Researcher: The surface this nanobody covers, on a CBS domain-containing protein from Chloroflexota, takes in a loop, part of a strand and one side of a helix.

The target sequence is MIARDIMTRTVYTIRPEASAQEAARLLDQKRISGAPVVDGDGRLIGMVTEADIISKVNREGLRVADIMSHELIVVSEETPLEEIAALLSERKIKRVPVVENGRLVGIVSRADIVHAVAAGHLIVRSW

The starting nanobody is QVQLQESGGGLVQAGGSLRLSCAASGRLYFLNIMGWFRQAPGKEREFVAAVHRLLDITYNADSVKGRFTISRDNAKNTVSLQMNSLKPEDTAVYYCAAGTTAPGDPEGYDYWGQGTQVTVSS

Computed backbone of the complex, before any changes:
């Protein structure tokens, strides 16, 4: 199985021009801890998290582009689930964006991996 | 593991051109950034150029901007550096590197090639 088979396709995103307050509202209203930042063409350019917002809480006039994480660890639609599971574990991250030709097409979370294991689609090999 | 193999180095006159190539093999799924560093004798290793393989974003050091062009072929897992308008100060060993994080920081690269010599004579 590959990322395409299990990824969440309906992803809440935000534009880099949005205010930090708009980002906080999105995360709060959707009860999510982070959102991909995409441009007008749908290209993934960053991630904004609760931690990013908290670090700037007393500053005004900030946009998402000013606070977002530029350290983008991503996978392709063709990435095997075993590799994604290893990535999430080794890098201690909760989710990874899935991109095709620079465009965001989905997200794979730890929950998606756990579901695949429970359904018998993934056997984690230990070395 | 990942193996990186450089090619294309050599001797060239100032003002000339060279094209370096780096072929990657092995477990490549996490290697979002591929690029080039160089090291002249007695100097620290310096960033030259990099490309994000999935986001198609390129990065260039100021010293080579406008003269060097990095490109990628994901089907062949190769990254190339077209070097134009070469100067004697571009003389160095050029290393291909691959990693998952910040393009200009050598500590962000997990895998390195053996290096290829580029010599630019005046």
């Amino acid at each position: 199985m590959i990322a395409r088979d299990i990824m969440t396709r309906t992803v809440y995103t935000i534009r880099p021009e949005a205010s930090a307050q708009e980002a906080a509202r999105l995360l709060d209203q959707k009860r999510i801890s982070g959102a991909p930042v995409v441009d007008g063409d749908g290209r993934l350019i960053g991630m904004v998290t609760e931690a990013d917002i908290i670090s700037k809480v007393n500053r005004e006039g900030l946009r998402v582009a000013d606070i977002m994480s530029h350290e983008l660890i991503v996978v392709s639609e063709e990435t095997p689930l075993e590799e994604i599971a290893a990535l999430l574990s080794e890098r201690k991250i909760k989710r990874v964006p899935v991109v095709e030709n620079g465009r965001l097409v989905g997200i794979v979370s730890r929950a998606d991996i756990v579901h695949a294991v429970a359904a018998g689609h993934l056997i984690v090999r230990s070395w | 593991q990942v193996q990186l193999q450089e090619s294309g180095g050599g001797l060239v006159q100032a003002g000339g051109s060279l094209r370096l190539s780096c072929a990657a093999s092995g477990r490549l799924y996490f290697l979002n950034i591929m690029g080039w560093f160089r090291q002249a004798p007695g100097k620290e290793r310096e960033f030259v150029a990099a490309v994000h393989r999935l986001l198609d974003i390129t990065y260039n050091a100021d010293s080579v901007k406008g003269r060097f062009t990095i490109s990628r072929d994901n089907a062949k897992n190769t990254v190339s550096l077209q070097m134009n308008s070469l100067k004697p100060e571009d003389t160095a060993v050029y290393y291909c590197a691959a990693g998952t994080t910040a393009p200009g920081d050598p500590e962000g690269y997990d895998y390195w090639g053996q290096g290829t010599q580029v010599t630019v004579s005046s």

How do they meet?

Modeller: Both chains are numbered sequentially, with no antibody scheme. The binder's CDR1 lies against target Thr79, Pro80, Glu83 and Leu87. CDR2 covers a hydrophobic patch including target Leu44, Leu72, Val74 and Val99, and CDR3 reaches target Glu71 and Arg91. Every structure and outcome here is a computed prediction, untested by experiment. Each binder mutant is compared with the parent, the best design so far.

Researcher: What does p.Phe30Gln + p.His52Glu + p.Thr100Trp + p.Asp110Tyr do?

Modeller: It is predicted to weaken binding greatly. In the parent, Phe30 rests on target Leu87, while Thr100 hydrogen-bonds to target Arg91 and Asp110 forms a salt bridge with it. The mutant has no reliable pose, so the cause cannot be traced.

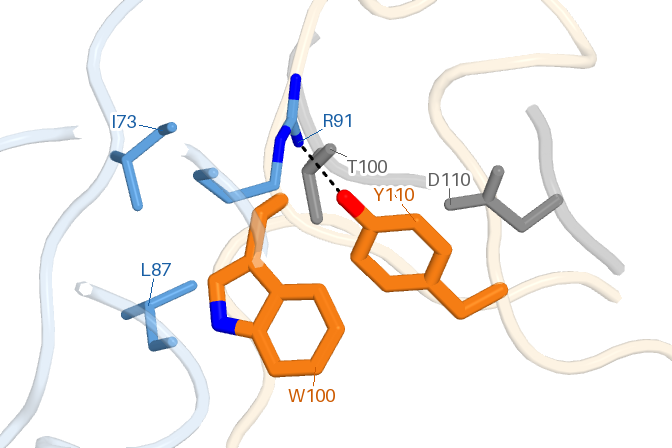
Binder mutations p.Thr100Trp + p.Asp110Tyr near target Ile73, Leu87 and Arg91, with old side chains gray, new ones orange and target residues blue. In every panel, a dashed line is a polar contact in that particular model; the text counts only contacts that most of the models share.

Researcher: And p.Arg27Asn + p.Phe30Ile + p.Asn32Gly + p.Leu54Val?

Modeller: Predicted binding is much weaker, and the placement is uncertain. Asparagine lacks the charge for Arg27's salt bridge to target Glu83, and valine may fall short of Leu54's reach across target Val74, Val75 and Val99. Either could contribute.

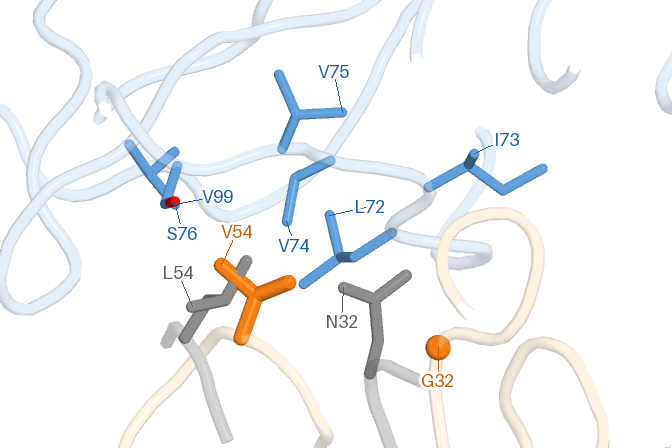
Binder p.Asn32Gly + p.Leu54Val beside target Leu72 through Ser76 and Val99.

Researcher: What about p.Tyr29Arg + p.Phe30Ile + p.Thr100Asp?

Modeller: These are predicted to weaken binding, with no dependable pose. The parent's Tyr29 lays its ring against target Thr79, Pro80 and Glu83. A flexible arginine may cover that surface poorly, though the mutations cannot be separated.

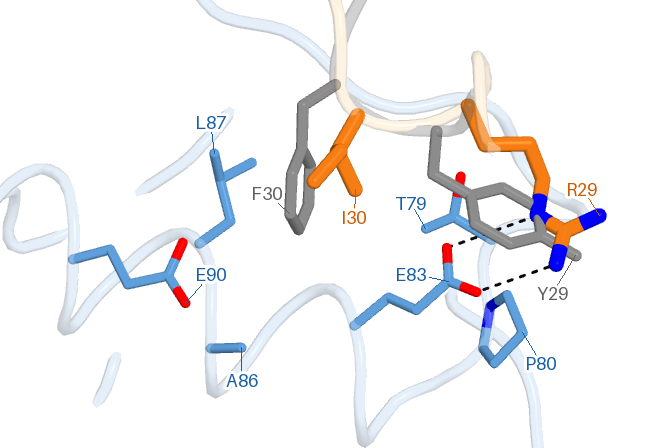
Binder p.Tyr29Arg + p.Phe30Ile near target Thr79, Pro80, Glu83 and Leu87.

Researcher: How does p.Thr101Tyr fare alone?

Modeller: It is predicted to strengthen binding and becomes the parent. Threonine at this CDR3 position touches only target Glu71, whereas tyrosine also reaches target Ile73 and Arg91. The broad ring probably helps by burying more surface, including the nonpolar stems of those charged side chains.

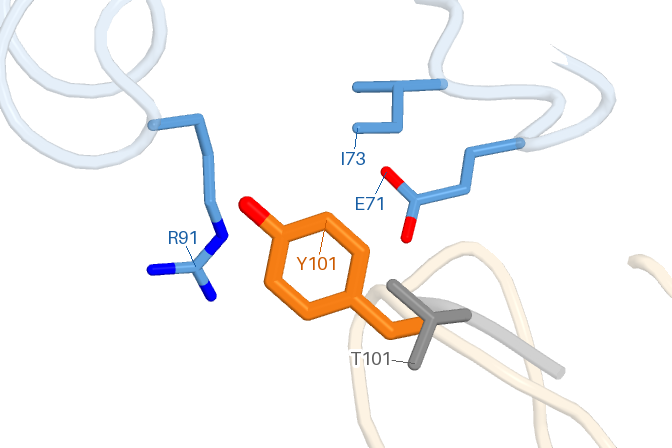
Binder p.Thr101Tyr with target Glu71, Ile73 and Arg91.

Researcher: What follows from p.Leu55Ile + p.Ile57Met + p.Tyr101Val?

Modeller: Predicted binding is about the same, so the parent stays. Ile55 keeps leucine's contacts with target Leu44, Leu72 and Val99. Where Ile57 only grazed target Leu72, the longer Met57 lies against it and target His70, but Val101 loses target Arg91. Elsewhere, binder Asp56 gains a salt bridge to target Arg43, binder Tyr59 hydrogen-bonds to the target His70 backbone, and binder Pro103 meets target Glu71. Gains and losses may cancel.

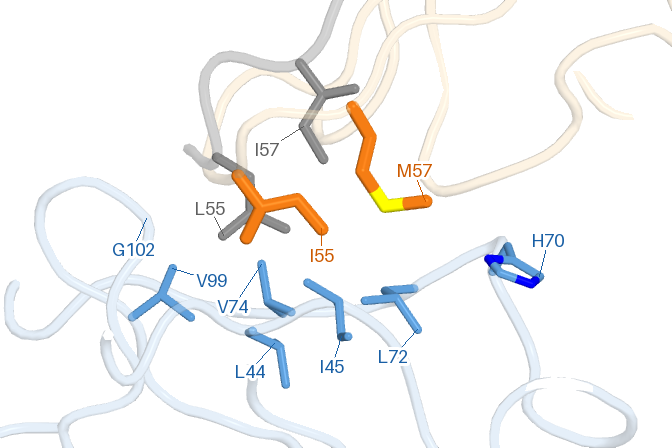
Binder p.Leu55Ile + p.Ile57Met among target Leu44, His70, Leu72 and Val99.

Researcher: And p.Leu55Ile by itself?

Modeller: Here it is predicted to weaken binding. Leu55 sits among target Leu44, Leu72 and Val99, while the mutant cannot be placed reliably. Isoleucine branches nearer the backbone and may fit less easily, but the previous mutant accommodates it, so its surroundings seem to matter.

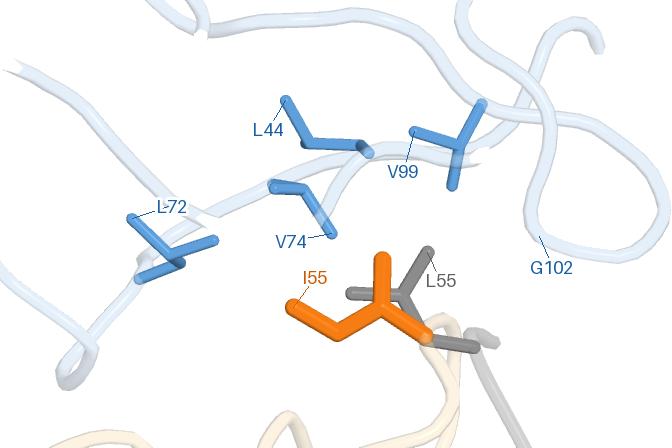
Binder p.Leu55Ile facing target Leu44, Leu72, Val74 and Val99.

Researcher: What happens with p.Phe30Tyr + p.Leu55Thr + p.Ile57Asn + p.Tyr101Ser?

Modeller: A large loss of binding is predicted, and no clear pose emerges. All four side chains become more polar or smaller. Thr55 would bring a hydroxyl to the hydrophobic patch, and Ser101 would cover less of target Ile73, both plausible costs.

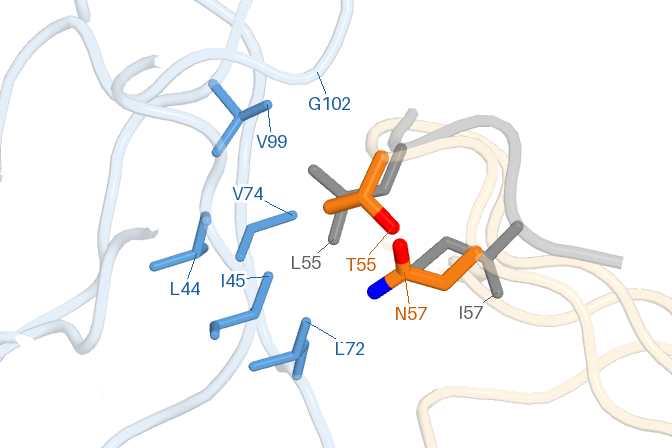
Binder p.Leu55Thr + p.Ile57Asn near target Leu44, Ile45, Leu72 and Val99.

Researcher: How about p.Phe30Ser + p.Leu31Val + p.Ile57Met + p.Tyr101Val?

Modeller: This set is predicted to strengthen binding, and all four carry forward. Met57 lies against target Ile45 and Leu72, binder Leu55 adds target Val74, and binder Pro103 meets target Glu71. Yet Ser30 gives up target Leu87, Val101 gives up target Arg91, and position 31 makes no lasting contact before or after. Better CDR2 packing may outweigh the losses, but no single mutation can be credited.

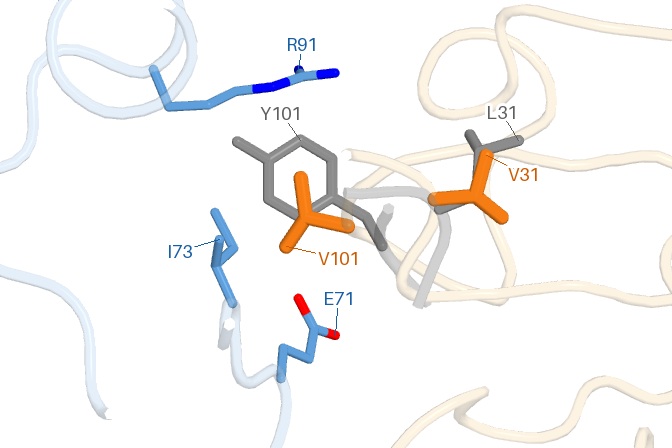
Binder p.Leu31Val + p.Tyr101Val, with target Glu71, Ile73 and Arg91.

Researcher: What of p.His52Tyr + p.Leu54Pro + p.Pro103Asp + p.Asp110Asn?

Modeller: Modelled binding falls sharply, with no trustworthy pose. In this parent, His52 hydrogen-bonds to the target Leu72 backbone, which the longer tyrosine may not manage. Proline could distort CDR2 where Leu54 covers the target's valines, and Asp103 would put negative charge near target Glu71.

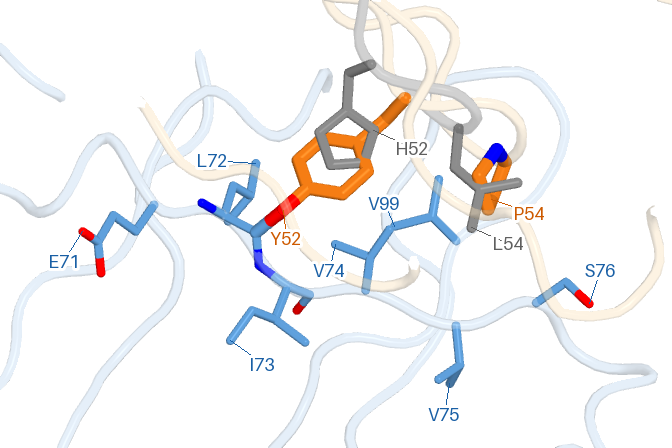
Binder p.His52Tyr + p.Leu54Pro along target Glu71 through Ser76 and Val99.

Researcher: What does p.Leu55Ile do on this parent?

Modeller: It leaves predicted binding essentially unchanged and is not kept. Isoleucine holds target Leu72 and Val99 but loses target Leu44, Val74 and Gly102, while binder Met57 shifts from target Ile45 to His70. Both mutants that tolerate Ile55 contain Met57, which may compensate, though they share Val101 too.

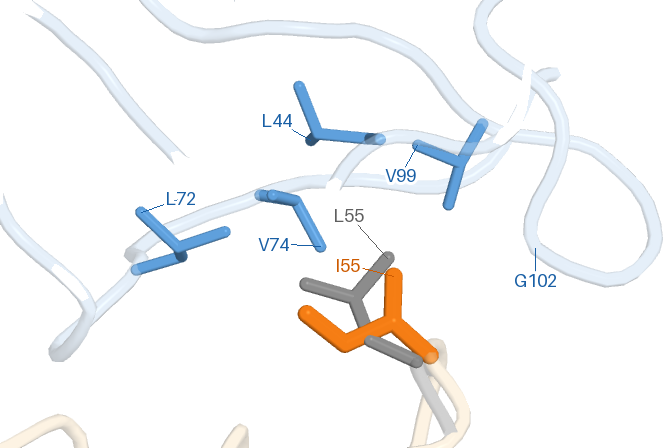
Binder p.Leu55Ile with target Leu44, Leu72, Val74, Val99 and Gly102.

Researcher: And p.Thr100Ile + p.Val101Tyr + p.Asp110Ser?

Modeller: The trio is predicted to strengthen binding greatly and becomes the parent. Ile100 gives up threonine's hydrogen bond to target Arg91, but packs against target Leu87 and Glu90 as well as Ile73 and Arg91. Tyr101 keeps valine's contacts, adds target Leu72 and hydrogen-bonds to the target His70 backbone. Ser110 loses the salt bridge to target Arg91, and binder Met57 and Pro103 let go of target Ile45 and Glu71, respectively. Broader packing between the target's loop and helix seems worth more than the lost polar pairs.

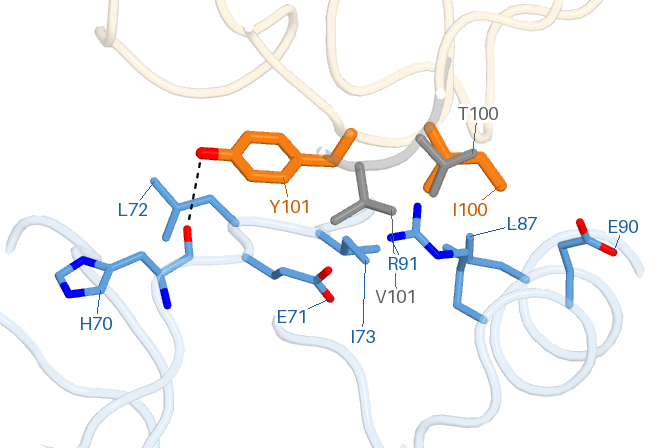
Binder p.Thr100Ile + p.Val101Tyr with target His70 through Ile73, Leu87, Glu90 and Arg91.

Researcher: What comes of p.Arg27His + p.Tyr29Leu + p.His52Thr + p.Tyr101Asn?

Modeller: They are predicted to weaken binding severely, leaving the pose unresolved. Each shortens a contacting side chain. The salt bridge to target Glu83, the ring against target Pro80 and the hydrogen bonds to the backbones of target Leu72 and His70 are all at risk.

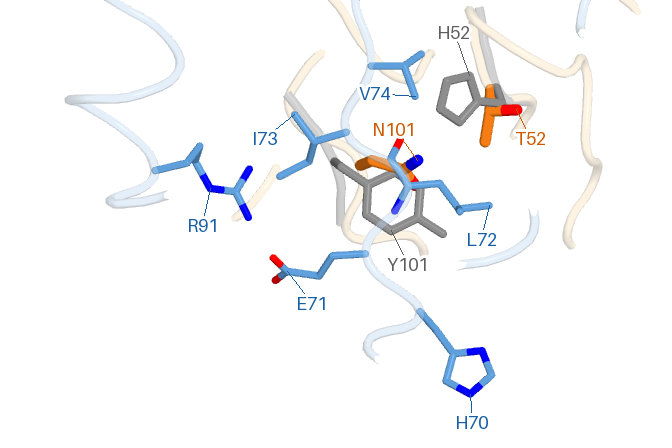
Binder p.His52Thr + p.Tyr101Asn, laid onto the parent's pose, near target His70 through Val74 and Arg91.

Researcher: How does p.Arg27Lys + p.Tyr29Phe + p.Ile100Leu + p.Tyr101Trp compare?

Modeller: Binding is predicted to be far weaker. Lys27 keeps the charge but loses the salt bridge to target Glu83, while Phe29 preserves tyrosine's contacts. Leu100 drops target Glu90, and Trp101 retains the packing without the hydrogen bond to target His70. Binder Asn32 and Leu55 lose target Ile73 and Val74, respectively, although binder Leu54 gains target Ser76. Precise geometry apparently matters beyond chemical similarity.

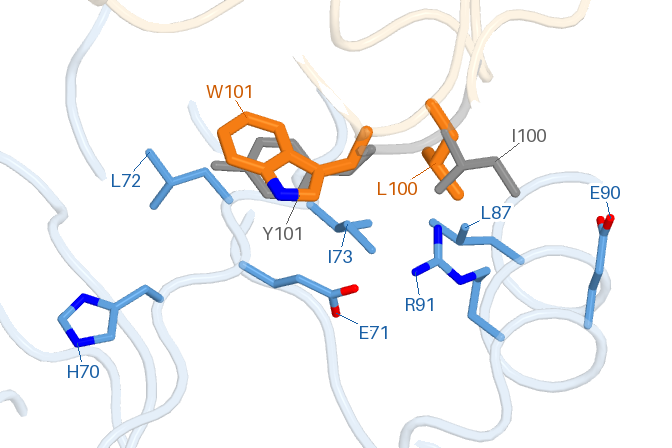
Binder p.Ile100Leu + p.Tyr101Trp with target His70 through Ile73, Leu87, Glu90 and Arg91.

Researcher: What about p.Arg27Gln + p.Asp56Tyr + p.Tyr59Phe + p.Ile100His?

Modeller: The prediction is a steep drop in binding. Neutral Gln27 loses target Glu83, and the more polar His100 keeps only target Arg91 from isoleucine's contacts. Phe59 loses a faint touch on target Leu72. Tyr56 packs against target Arg43, Asn101 and Gly102, where aspartate only brushed Arg43, but that seems too little compensation.

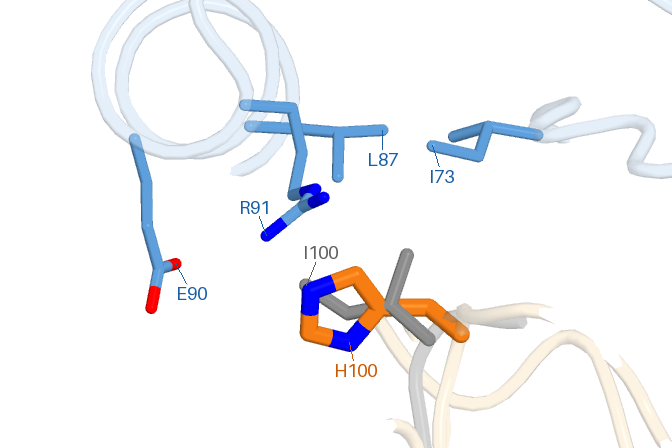
Binder p.Ile100His with target Ile73, Leu87, Glu90 and Arg91.

Researcher: And p.Asn32Tyr?

Modeller: On its own, it is predicted to weaken binding greatly. The parent's Asn32 nestles against target Ile73 and Val74 and hydrogen-bonds to the Val74 backbone, while the mutant has no credible pose. The site probably needs a compact polar side chain, which neither tyrosine nor the earlier glycine supplies.

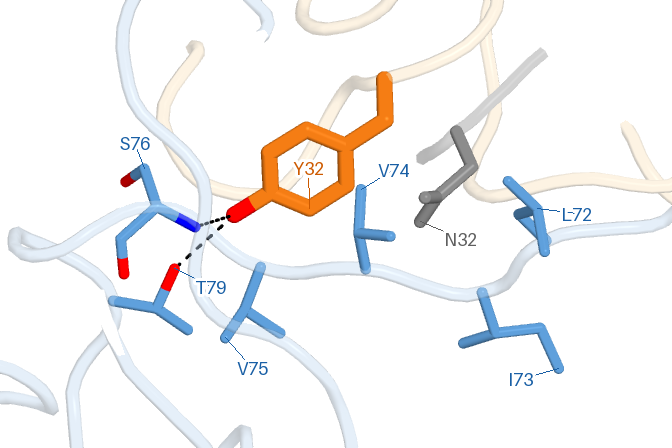
Binder p.Asn32Tyr beside target Leu72 through Ser76 and Thr79.

Researcher: Which design comes out best overall?

Modeller: The one carrying p.Phe30Ser + p.Leu31Val + p.Ile57Met + p.Thr100Ile + p.Thr101Tyr + p.Asp110Ser. It is predicted to bind far more strongly than the start, with a confidently modelled interface.

Its sequence is QVQLQESGGGLVQAGGSLRLSCAASGRLYSVNIMGWFRQAPGKEREFVAAVHRLLDMTYNADSVKGRFTISRDNAKNTVSLQMNSLKPEDTAVYYCAAGIYAPGDPEGYSYWGQGTQVTVSS

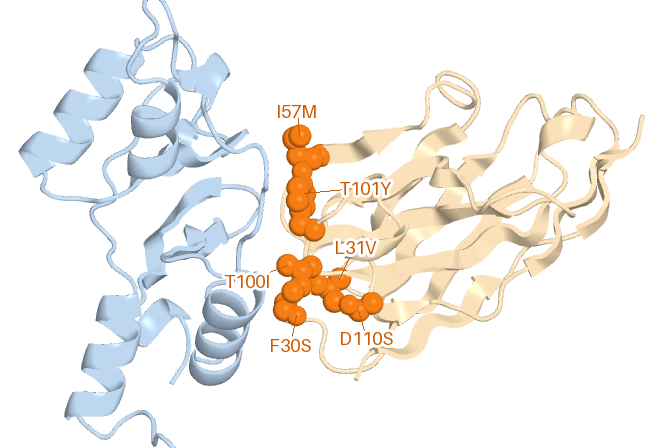
The final complex, with the target pale blue, the binder pale orange and side chains that differ from the start as orange spheres.

Researcher: So what does this target want from a binder?

Modeller: The predictions favor hydrophobic packing combined with hydrogen bonds to the backbone of target His70, Leu72 and Val74, made by binder Tyr101, His52 and Asn32, respectively. They favor a branched nonpolar Ile100 between target Ile73 and the helix, and binder Leu54, Leu55 and Met57 over the hydrophobic patch. At target Glu83, they favor binder Arg27 for the salt bridge and an aromatic ring at binder position 29. Binder Phe30 and the Asp110 salt bridge appear dispensable.

The clearest thing to avoid is bulk at binder position 32, and Ile55 brings no predicted gain. Replacing binder Arg27, His52 or Leu54, or introducing polar residues at 55 or 100, also looks unfavorable, though that evidence comes only from combined mutations.